Designing an antibody Fv against a bacterial CopC domain-containing protein

The target was a bacterial CopC domain-containing protein, with this sequence: MFNKTSIAAVTLIAATLGAGVAYAHPEFQSAEPAAGKSSAPPKQIRILFNESVIPQFSGIELKDQDGKAIATGKATTDPTNKKLMIVPLKDQLTPGDYRVEWHAVSDDTHKVKGSYTFGVAR

The starting antibody Fv, numbered sequentially along each chain, was: VH: QVQLQQSGPRLVRPSQTLSLTCAISGDSVSSSNIEWSWIRQSPSRGLEWLGRTDYSGDWWNEYAVSVKSRITVNPDTSRNQFTLQLNSVTPEDTALYYCARAVFAKLVYYFDYWGQGTLVTVSS VL: QSALTQPASVSGSPGQSITISCTGTSSDVGFWKFVTWYQQHPDKAPKVLLYYNKNRLSGVSSRFSGSKSGNTASLTISGLQAEDQADYHCSSEGVNGIWVFGGGTKLTVL

Predicted structure:
């Protein structure tokens, strides 16, 4: 006995796309090193967003506890996941707390910024 | 030395737009490492951050999820001020409204200067 | 329900120490890493006491101290005085540049 499932409740989607632009922008989901956690000294900063970002217009500024900027490499996205921004570090971080100030531009040209901190354990 | 002076109506009817202004002296609305926010306070919700504007290479905004569909915070560099517009107000928007400056120190921002507060009543 | 939870009230006698807690959820790790504490007397705007969990602002008495363990920050007031009677708020900045306040704690000096 072959039954066709009801799909009438699924067809509501198309009319809302024009009105939904208000929240179509990158949102921070997670990071490595993890936001709010301490870890061993990282070699790179990785940030996962809820949507694809344009690495050429996205990036980070890394600051130590004194507010001093720490040099980083250029932002890229993972070849298999355009939602994952990757920023290499030039030097090993010393133990302490660090602030990541990030900005991201999505494919639909919306821009957003935010920040988080992580620790480097001894 | 930094002073924030608020102005705007104290009574707003339901469904109208609440508009408040915060004039800045002793600093610039476009200063680096500074953020400009609207925060409200009510007995039922305590302090509630609403949104901000700030300049860092470009103008940036962020808003609280609870009001994001109804709020706009705009800088005005010519008058050295920033504004709040909150659309479609209801009686639940009745609160004491503050503007505030957040300054960056070490790894964080904190609100070091606040306006005098404006008690806004939303009622018929 | 706030992402930062404070007790509604605490009380103490002059000369005692009291502690006010501020607890964030583990799912919102950015909110609870850096806590700022504000004091607010009646009919006045909040005034910052501590930022970055424990750093006192210039001019704030050393009787005010802060700590953080896990997802709970604490404000401790030692040598309680009558003028400490006020509301106390904690706050934190989220990862998307949003701000959250705790519900506030009314301190009564008995």
């Amino acid at each position: 006995m072959f039954n066709k499932t009801s799909i009438a409740a699924v067809t509501l989607i198309a009319a809302t796309l024009g009105a939904g632009v208000a929240y179509a922008h990158p949102e921070f989901q997670s990071a490595e090193p993890a936001a709010g956690k301490s870890s061993a000294p990282p070699k790179q900063i990785r940030i996962l967003f809820n949507e694809s970002v344009i690495p050429q217009f996205s990036g980070i500024e890394l600051k130590d506890q004194d507010g001093k900027a720490i040099a980083t490499g250029k932002a890229t996205t993972d070849p298999t996941n355009k939602k994952l921004m990757i920023v290499p570090l030039k030097d090993q971080l010393t133990p302490g707390d660090y602030r990541v100030e990030w900005h991201a531009v999505s494919d639909d040209t919306h821009k957003v910024k935010g920040s988080y901190t992580f620790g480097v354990a001894r | 030395q930094v002073q924030l002076q608020q102005s705007g109506p104290r009574l707003v009817r339901p469904s109208q737009t609440l508009s408040l202004t915060c004039a800045i002296s002793g600093d610039s609305v476009s200063s680096s490492n500074i953020e400009w926010s609207w925060i409200r306070q009510s007995p039922s919700r305590g302090l509630e951050w609403l949104g901000r504007t700030d300049y860092s290479g470009d103008w940036w905004n962020e808003y609280a999820v609870s009001v994001k569909s109804r709020i706009t915070v705009n800088p005005d560099t010519s008058r050295n001020q920033f504004t709040l517009q909150l659309n479609s107000v209801t009686p639940e928007d009745t609160a004491l409204y503050y503007c505030a400056r957040a300054v960056f120190a070490k790894l964080v921002y904190y609100f070091d200067y606040w306006g005098q507060g404006t008690l806004v009543t939303v009622s018929s | 329900q706030s992402a930062l939870t404070q007790p509604a009230s605490v009380s103490g006698s002059p000369g005692q120490s009291i502690t006010i807690s501020c607890t964030g959820t583990s799912s919102d790790v950015g909110f609870w890493k850096f806590v700022t504490w504000y004091q607010q007397h009646p009919d006045k705007a909040p005034k910052v006491l501590l930022y970055y969990n424990k750093n006192r602002l210039s001019g704030v008495s050393s009787r005010f101290s802060g700590s953080k363990s896990g997802n709970t920050a604490s404000l401790t007031i030692s040598g309680l005085q009558a003028e400490d009677q006020a509301d106390y708020h904690c706050s934190s900045e989220g990862v998307n540049g949003i701000w959250v306040f705790g519900g506030g704690t009314k301190l009564t000096v008995l």

All structures here were predicted by computer, and each effect was calculated from the modelled interface rather than measured.

Variant 1. The first mutations were both in the heavy chain: D to Y at position 54 in CDR-H2 and L to W at position 107 in CDR-H3. The predicted effect was strongly negative, so the starting design remained the baseline. Heavy-chain D54 had formed a salt bridge with target K113, while heavy-chain L107 had rested against target Q65, D97, Y98 and R99. The variant could not be placed reliably on the target. Lost charge pairing and excess bulk were both plausible causes.

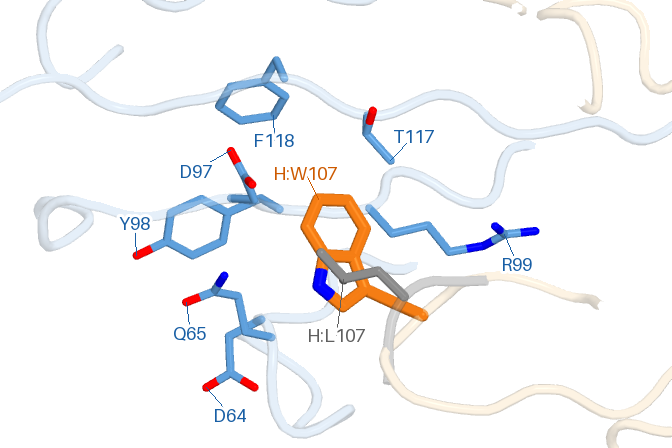
Heavy-chain L to W at position 107, laid onto the baseline pose near target Q65, D97, Y98 and R99, with the old side chain gray, the new one orange and target residues blue. The close-ups each come from a single predicted structure, whose polar contacts are dashed; the text counts only contacts that most of the models share.

Variant 2. The light chain received F to L at position 34 in CDR-L1 and Y to M at position 52 in CDR-L2. Predicted binding was essentially unchanged, and neither mutation was kept. Leucine lay against target T117 as phenylalanine had, while methionine gave up the tyrosine's hydrogen bond to target D97. The Fv shifted, and that bond appeared dispensable in this setting.

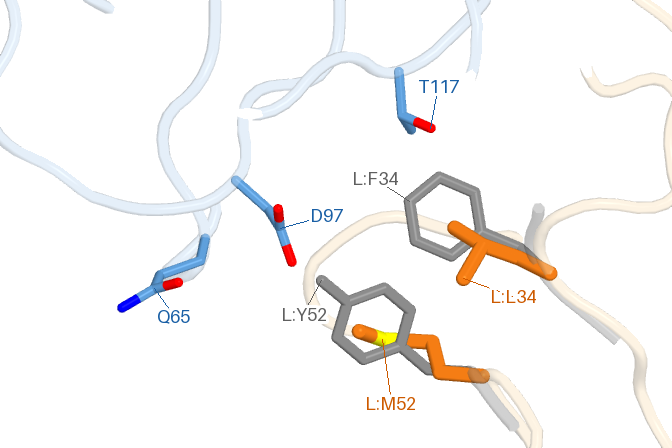
Light-chain F to L at position 34 and Y to M at position 52, with target Q65, D97 and T117.

Variant 3. In light-chain CDR-L3, V to I at position 95 was paired with N to S at position 96. The predicted effect was neutral, and the baseline stood. Isoleucine preserved the packing against target F28 and the backbone pairing with target S115, but not the hydrogen bond to target W102. The shorter serine lost asparagine's hydrogen bond to the backbone of target F28. This pose seemed to tolerate conservative changes in the loop.

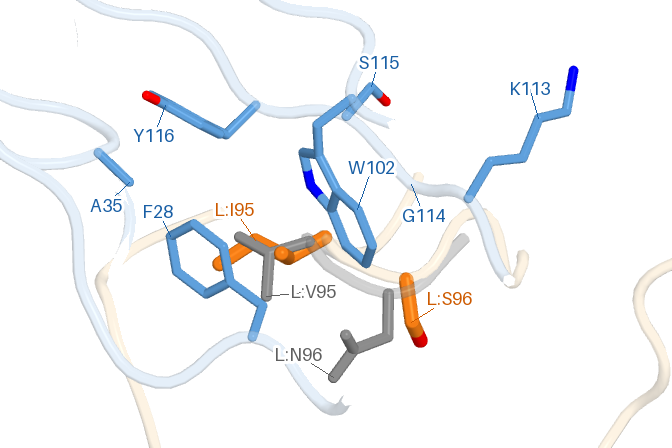
Light-chain V to I at position 95 and N to S at position 96, with target F28, W102 and S115.

Variant 4. Heavy-chain E to Y at position 35 in CDR-H1 came with light-chain K to R at position 33 in CDR-L1. The pair was predicted to strengthen binding and became the baseline. Arginine kept lysine's salt bridge to target D97 and contact with G36, and also reached target T117, while light-chain F34 settled against target D97. The tyrosine only grazed target K113, where glutamate had made no lasting contact. Extra packing may have helped, but neither mutation was tested alone.

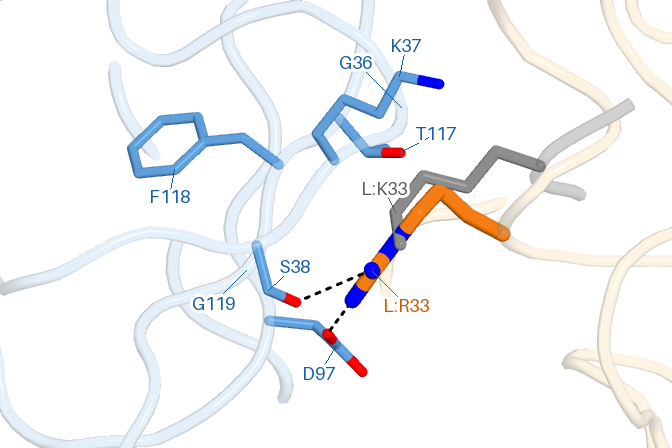
Light-chain K to R at position 33, with target G36, D97 and T117.

Variant 5. Next came heavy-chain Y to D at position 109 in CDR-H3 and light-chain G to S at position 94 in CDR-L3. The result was a predicted loss, and both were dropped. Aspartate replaced aromatic packing against target R99 with a salt bridge, while serine, like glycine, only brushed target S115. Light-chain E93 lost its hydrogen bond to target S115, and heavy-chain R52 came near the similarly charged target K113. The new charge pair apparently could not offset the other changes.

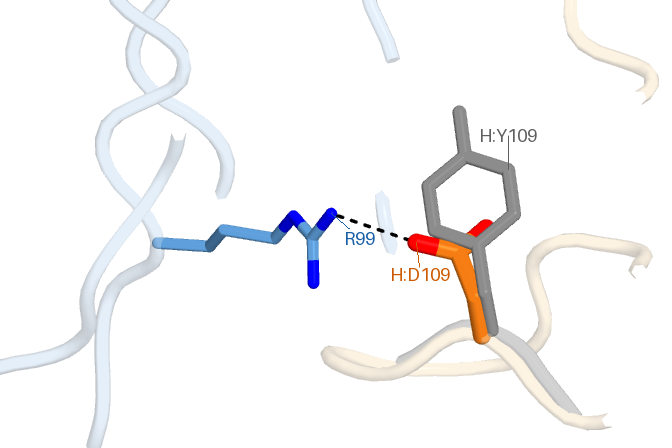
Heavy-chain Y to D at position 109 beside target R99, with the old binder laid onto the new pose.

Variant 6. This combined heavy-chain W to L at position 60 in CDR-H2 with light-chain V to F at position 29 and W to E at position 32 in CDR-L1. It was expected to hurt binding severely and was set aside. Heavy-chain W60 had covered target K111, V112 and K113, whereas leucine reached only K113. Light-chain position 29 lost its contact with target A35, and position 32 had no stable contact either way. Removing the broad ring from the target strand probably contributed.

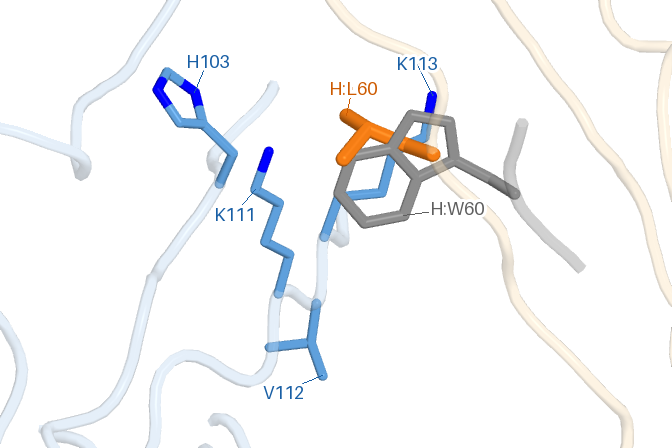
Heavy-chain W to L at position 60, with target H103, K111, V112 and K113.

Variant 7. Heavy-chain S to V at position 56 and D to K at position 58, both in CDR-H2, joined light-chain Y to W at position 52. A large predicted loss left the baseline in place. Previously, the serine had skimmed target K113, the aspartate had paired with target K111, and the tyrosine had hydrogen-bonded to target Q65 and D97. No trustworthy pose emerged for the variant, so repulsion between the new lysine and target K111 remained only a reasonable guess.

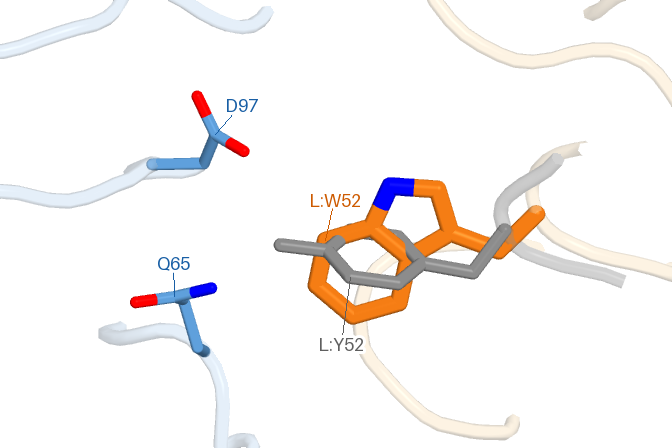
Light-chain Y to W at position 52, with target Q65 and D97.

Variant 8. Light-chain CDR-L1 took D to F at position 28 and F to Y at position 34. Predicted binding hardly moved, and the baseline was retained. Position 28 made no lasting target contact with either side chain. The tyrosine stayed against target T117 but no longer packed against target D97 as the pose shifted. Together with variant 2, this suggested that several side chains could serve at light-chain position 34.

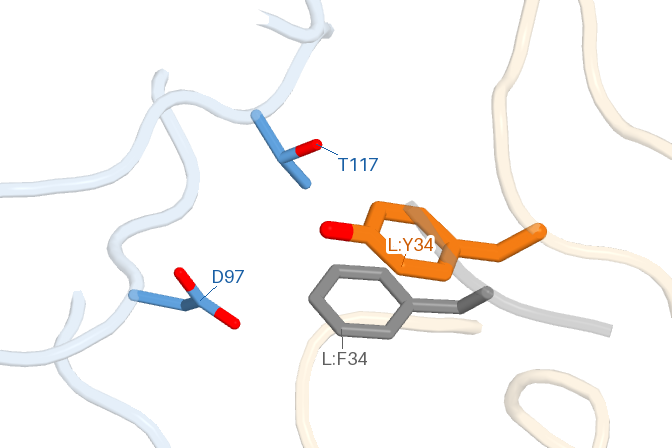
Light-chain F to Y at position 34, with target D97 and T117.

Variant 9. In heavy-chain CDR-H3, F to L at position 104 accompanied L to I at position 107. The predicted effect was positive, and both entered the baseline. Leucine only grazed target K63 and R99, where phenylalanine had packed. Isoleucine kept the backbone hydrogen bond to target R99 and exchanged contact with target D64 for K63. As the Fv shifted, heavy-chain K106 met target D66, and light-chain N96 reached target G114 and took over the backbone pairing with target S115 from light-chain V95. The gain may have come from this wider reseating.

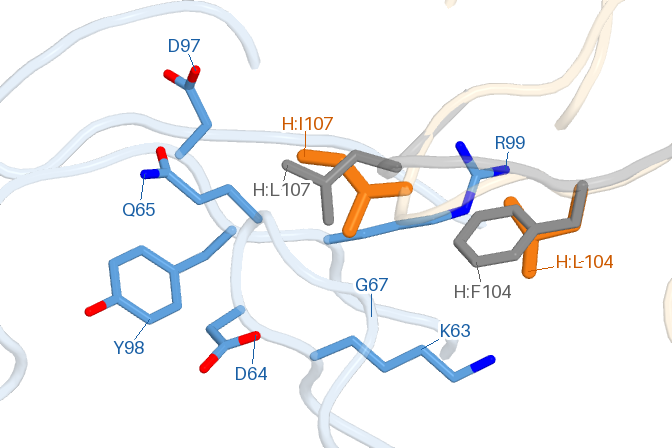
Heavy-chain L to I at position 107 and F to L at position 104 near target K63, Q65 and R99, with the old binder laid onto the new pose.

Variant 10. Heavy-chain D to E at position 58 was tried with light-chain F to Q at position 31 and W to F at position 32 in CDR-L1. These were expected neither to help nor to hurt, and were not adopted. Glutamate maintained the salt bridge to target K111, suggesting that either acid could serve. Glutamine made new contacts with target G36 and K37, while light-chain position 32 remained unengaged. Light-chain R33 traded packing against target T117 for a hydrogen bond to the backbone of target G36.

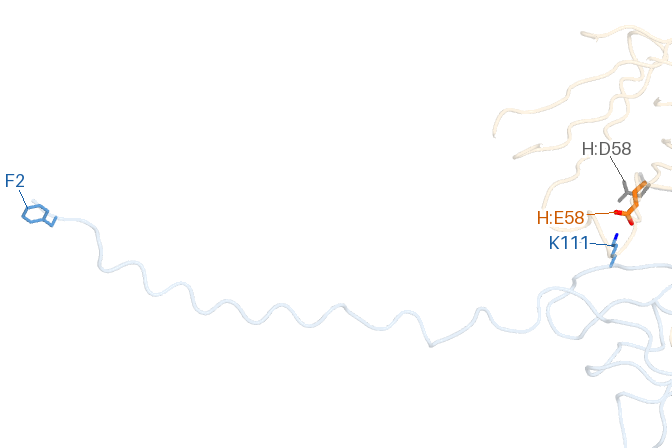
Heavy-chain D to E at position 58, with target F2 and K111.

Variant 11. The mutations were heavy-chain V to I at position 103 in CDR-H3, light-chain F to Y at position 31, and light-chain I to P at position 98 in CDR-L3. They gave a predicted gain and were carried forward as the baseline. None held a stable target contact before or after, so direct contacts did not explain the result. However, light-chain V95 gained packing against target A35, and light-chain N96 against target F28 and W102. Proline restricts the backbone and may have helped position that loop, though its contribution was not isolated.

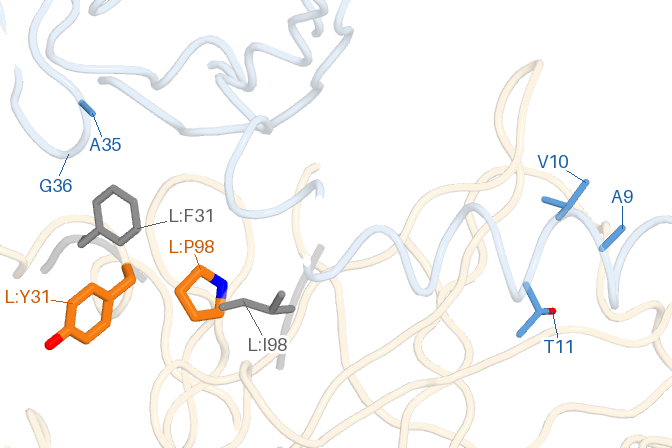
Light-chain F to Y at position 31 and I to P at position 98, with target A9, V10, T11, A35 and G36.

Variant 12. Heavy-chain D to N at position 54 was combined with light-chain V to A at position 95. This was predicted to weaken binding, and the baseline stayed. Asparagine, similar in size but uncharged, lost the salt bridge to target K113. Valine had packed against target F28, A35 and Y116, whereas alanine made only glancing contacts in a shifted pose. Either the missing charge or the smaller hydrophobic surface could have been responsible.

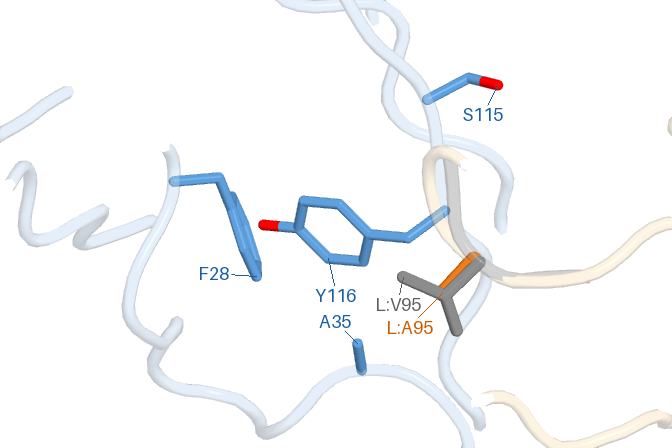
Light-chain V to A at position 95, with target F28, A35, S115 and Y116.

Variant 13. Heavy-chain CDR-H3 received K to N at position 106 and I to N at position 107. The predicted loss was large, and neither was kept. The pose moved, and position 106 lost its salt bridge and packing with target D66. Position 107 still engaged target R99 and added a hydrogen bond to the backbone of target D64, but stopped packing against target K63, Q65, D97 and Y98. That polar bond seemed a poor substitute for the lost charge pair and nonpolar surface.

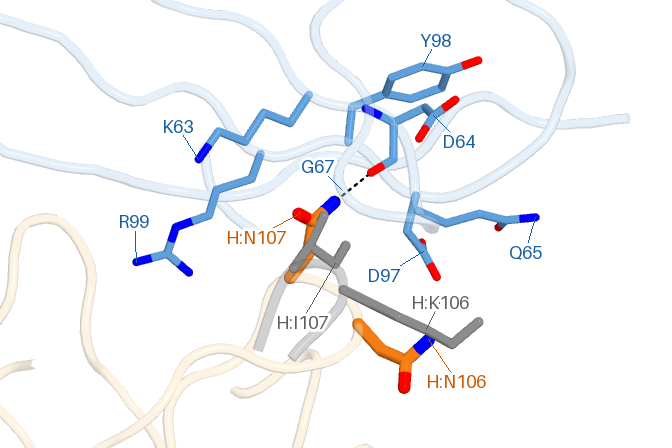
Heavy-chain I to N at position 107 and K to N at position 106, with target K63, D64, Q65 and R99.

Variant 14. Heavy-chain K to Q at position 106 came with light-chain Y to F at position 52 and N to F at position 96. The combination was expected to hurt greatly and was discarded. In the altered pose, glutamine hydrogen-bonded to the backbone of target Q65 but offered no charge to target D66. Light-chain F52 touched target Q65 instead of bonding to D97. Light-chain F96 retained only packing against target F28, losing the hydrogen bonds to target W102 and S115. Given variant 2, positions 106 and 96 were likelier sources of the loss than 52.

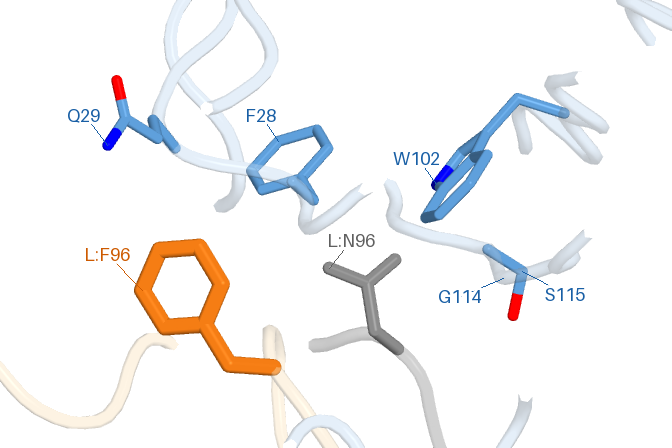
Light-chain N to F at position 96, with target F28, W102, G114 and S115.

Variant 15. Heavy-chain W to I at position 59 in CDR-H2 joined light-chain V to I at position 95 and N to Y at position 96. The predicted effect was negative, so the baseline held. Heavy-chain position 59 had no firm contact in either design. The Fv moved, and both light-chain residues lost their hold on the patch around target F28. Since isoleucine had been tolerated in variant 3, albeit on an earlier baseline, the bulky tyrosine was the stronger suspect.

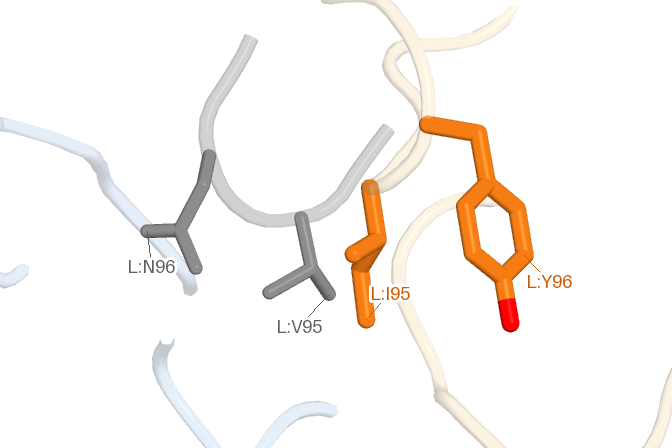
Light-chain N to Y at position 96 and V to I at position 95, with the old binder laid onto the new pose and no target residue near enough to draw.

Variant 16. Heavy-chain S to Q at position 56 was paired with light-chain R to S at position 33. Predicted binding was about the same, and the baseline was unchanged. Glutamine lost a faint contact with target K113, and the new serine gave up arginine's salt bridge to target D97 and its contacts with target G36. The pose shifted, but the contacts did not explain why these losses cost so little. This cautioned against crediting arginine alone for variant 4.

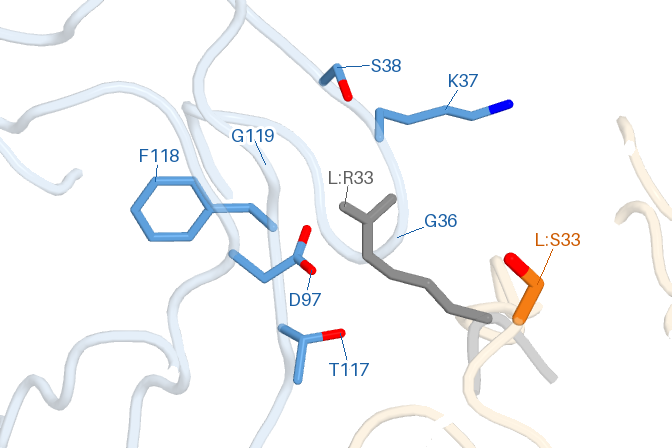
Light-chain R to S at position 33, with target G36, D97 and T117.

Variant 17. Heavy-chain L to Y at position 104 accompanied light-chain E to S at position 93 in CDR-L3. The pair was predicted to weaken binding sharply and was rejected. Tyrosine made fuller contact than leucine, lying against target K63, D66, G67 and R99 and bonding to the backbone of target D64. But serine lost the salt bridge to target R99, and in the shifted pose heavy-chain K106 lost its own to target D66. The broken charge pairs may have outweighed the added packing.

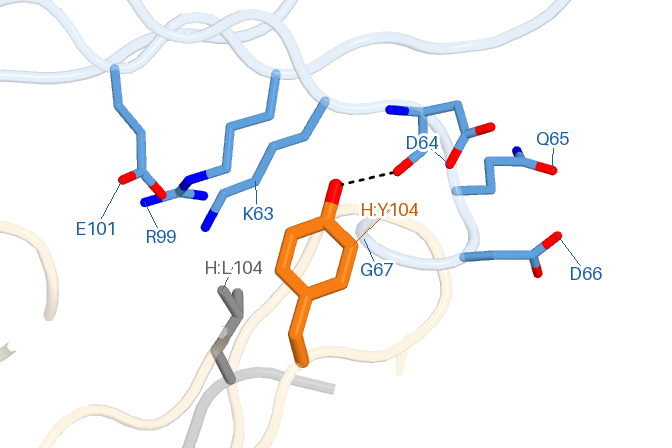
Heavy-chain L to Y at position 104, with target K63, D64, D66, G67 and R99.

The best design overall was variant 11, a large predicted gain over the start. It accumulated the mutations of variants 4, 9 and 11, giving heavy-chain Y35, I103, L104 and I107, and light-chain Y31, R33 and P98. Its interface was modelled with confidence, and its sequence was: VH: QVQLQQSGPRLVRPSQTLSLTCAISGDSVSSSNIYWSWIRQSPSRGLEWLGRTDYSGDWWNEYAVSVKSRITVNPDTSRNQFTLQLNSVTPEDTALYYCARAILAKIVYYFDYWGQGTLVTVSS VL: QSALTQPASVSGSPGQSITISCTGTSSDVGYWRFVTWYQQHPDKAPKVLLYYNKNRLSGVSSRFSGSKSGNTASLTISGLQAEDQADYHCSSEGVNGPWVFGGGTKLTVL

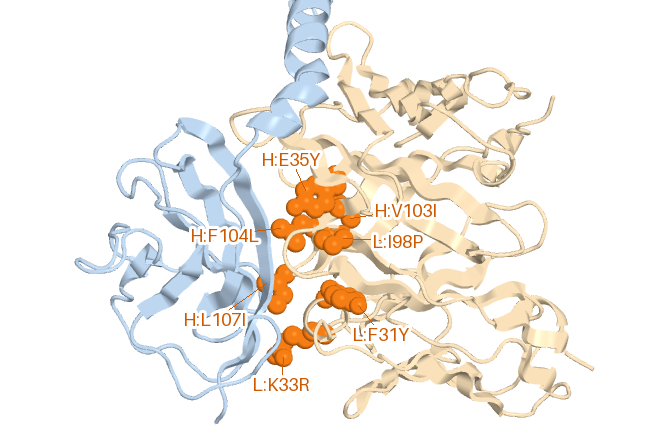
The whole final complex, with the target pale blue, the binder pale orange and side chains that differ from the start as orange spheres.

Against this target, the predictions favored complementary charges around well-fitted packing. In the heavy chain, that meant acids at positions 54 and 58 facing target K113 and K111, with the broad ring of heavy-chain W60 along the same strand. It also meant lysine at position 106 for target D66, a branched hydrophobic residue at 107 against target Q65 and D97 to R99, and an aromatic ring at 109 against target R99.

In the light chain, the predictions favored an acid at position 93 for target R99, a branched hydrophobic residue at 95 beside target F28, and a small polar residue at 96, where asparagine bonded to target W102 and S115. Light-chain positions 33 and 34 were more forgiving.

The changes to avoid were removing or reversing the favored charges, shrinking heavy-chain W60 or light-chain V95, making heavy-chain position 107 polar or very bulky, and placing an aromatic ring at light-chain position 96. Because every variant combined mutations, these preferences remained inferences about individual positions.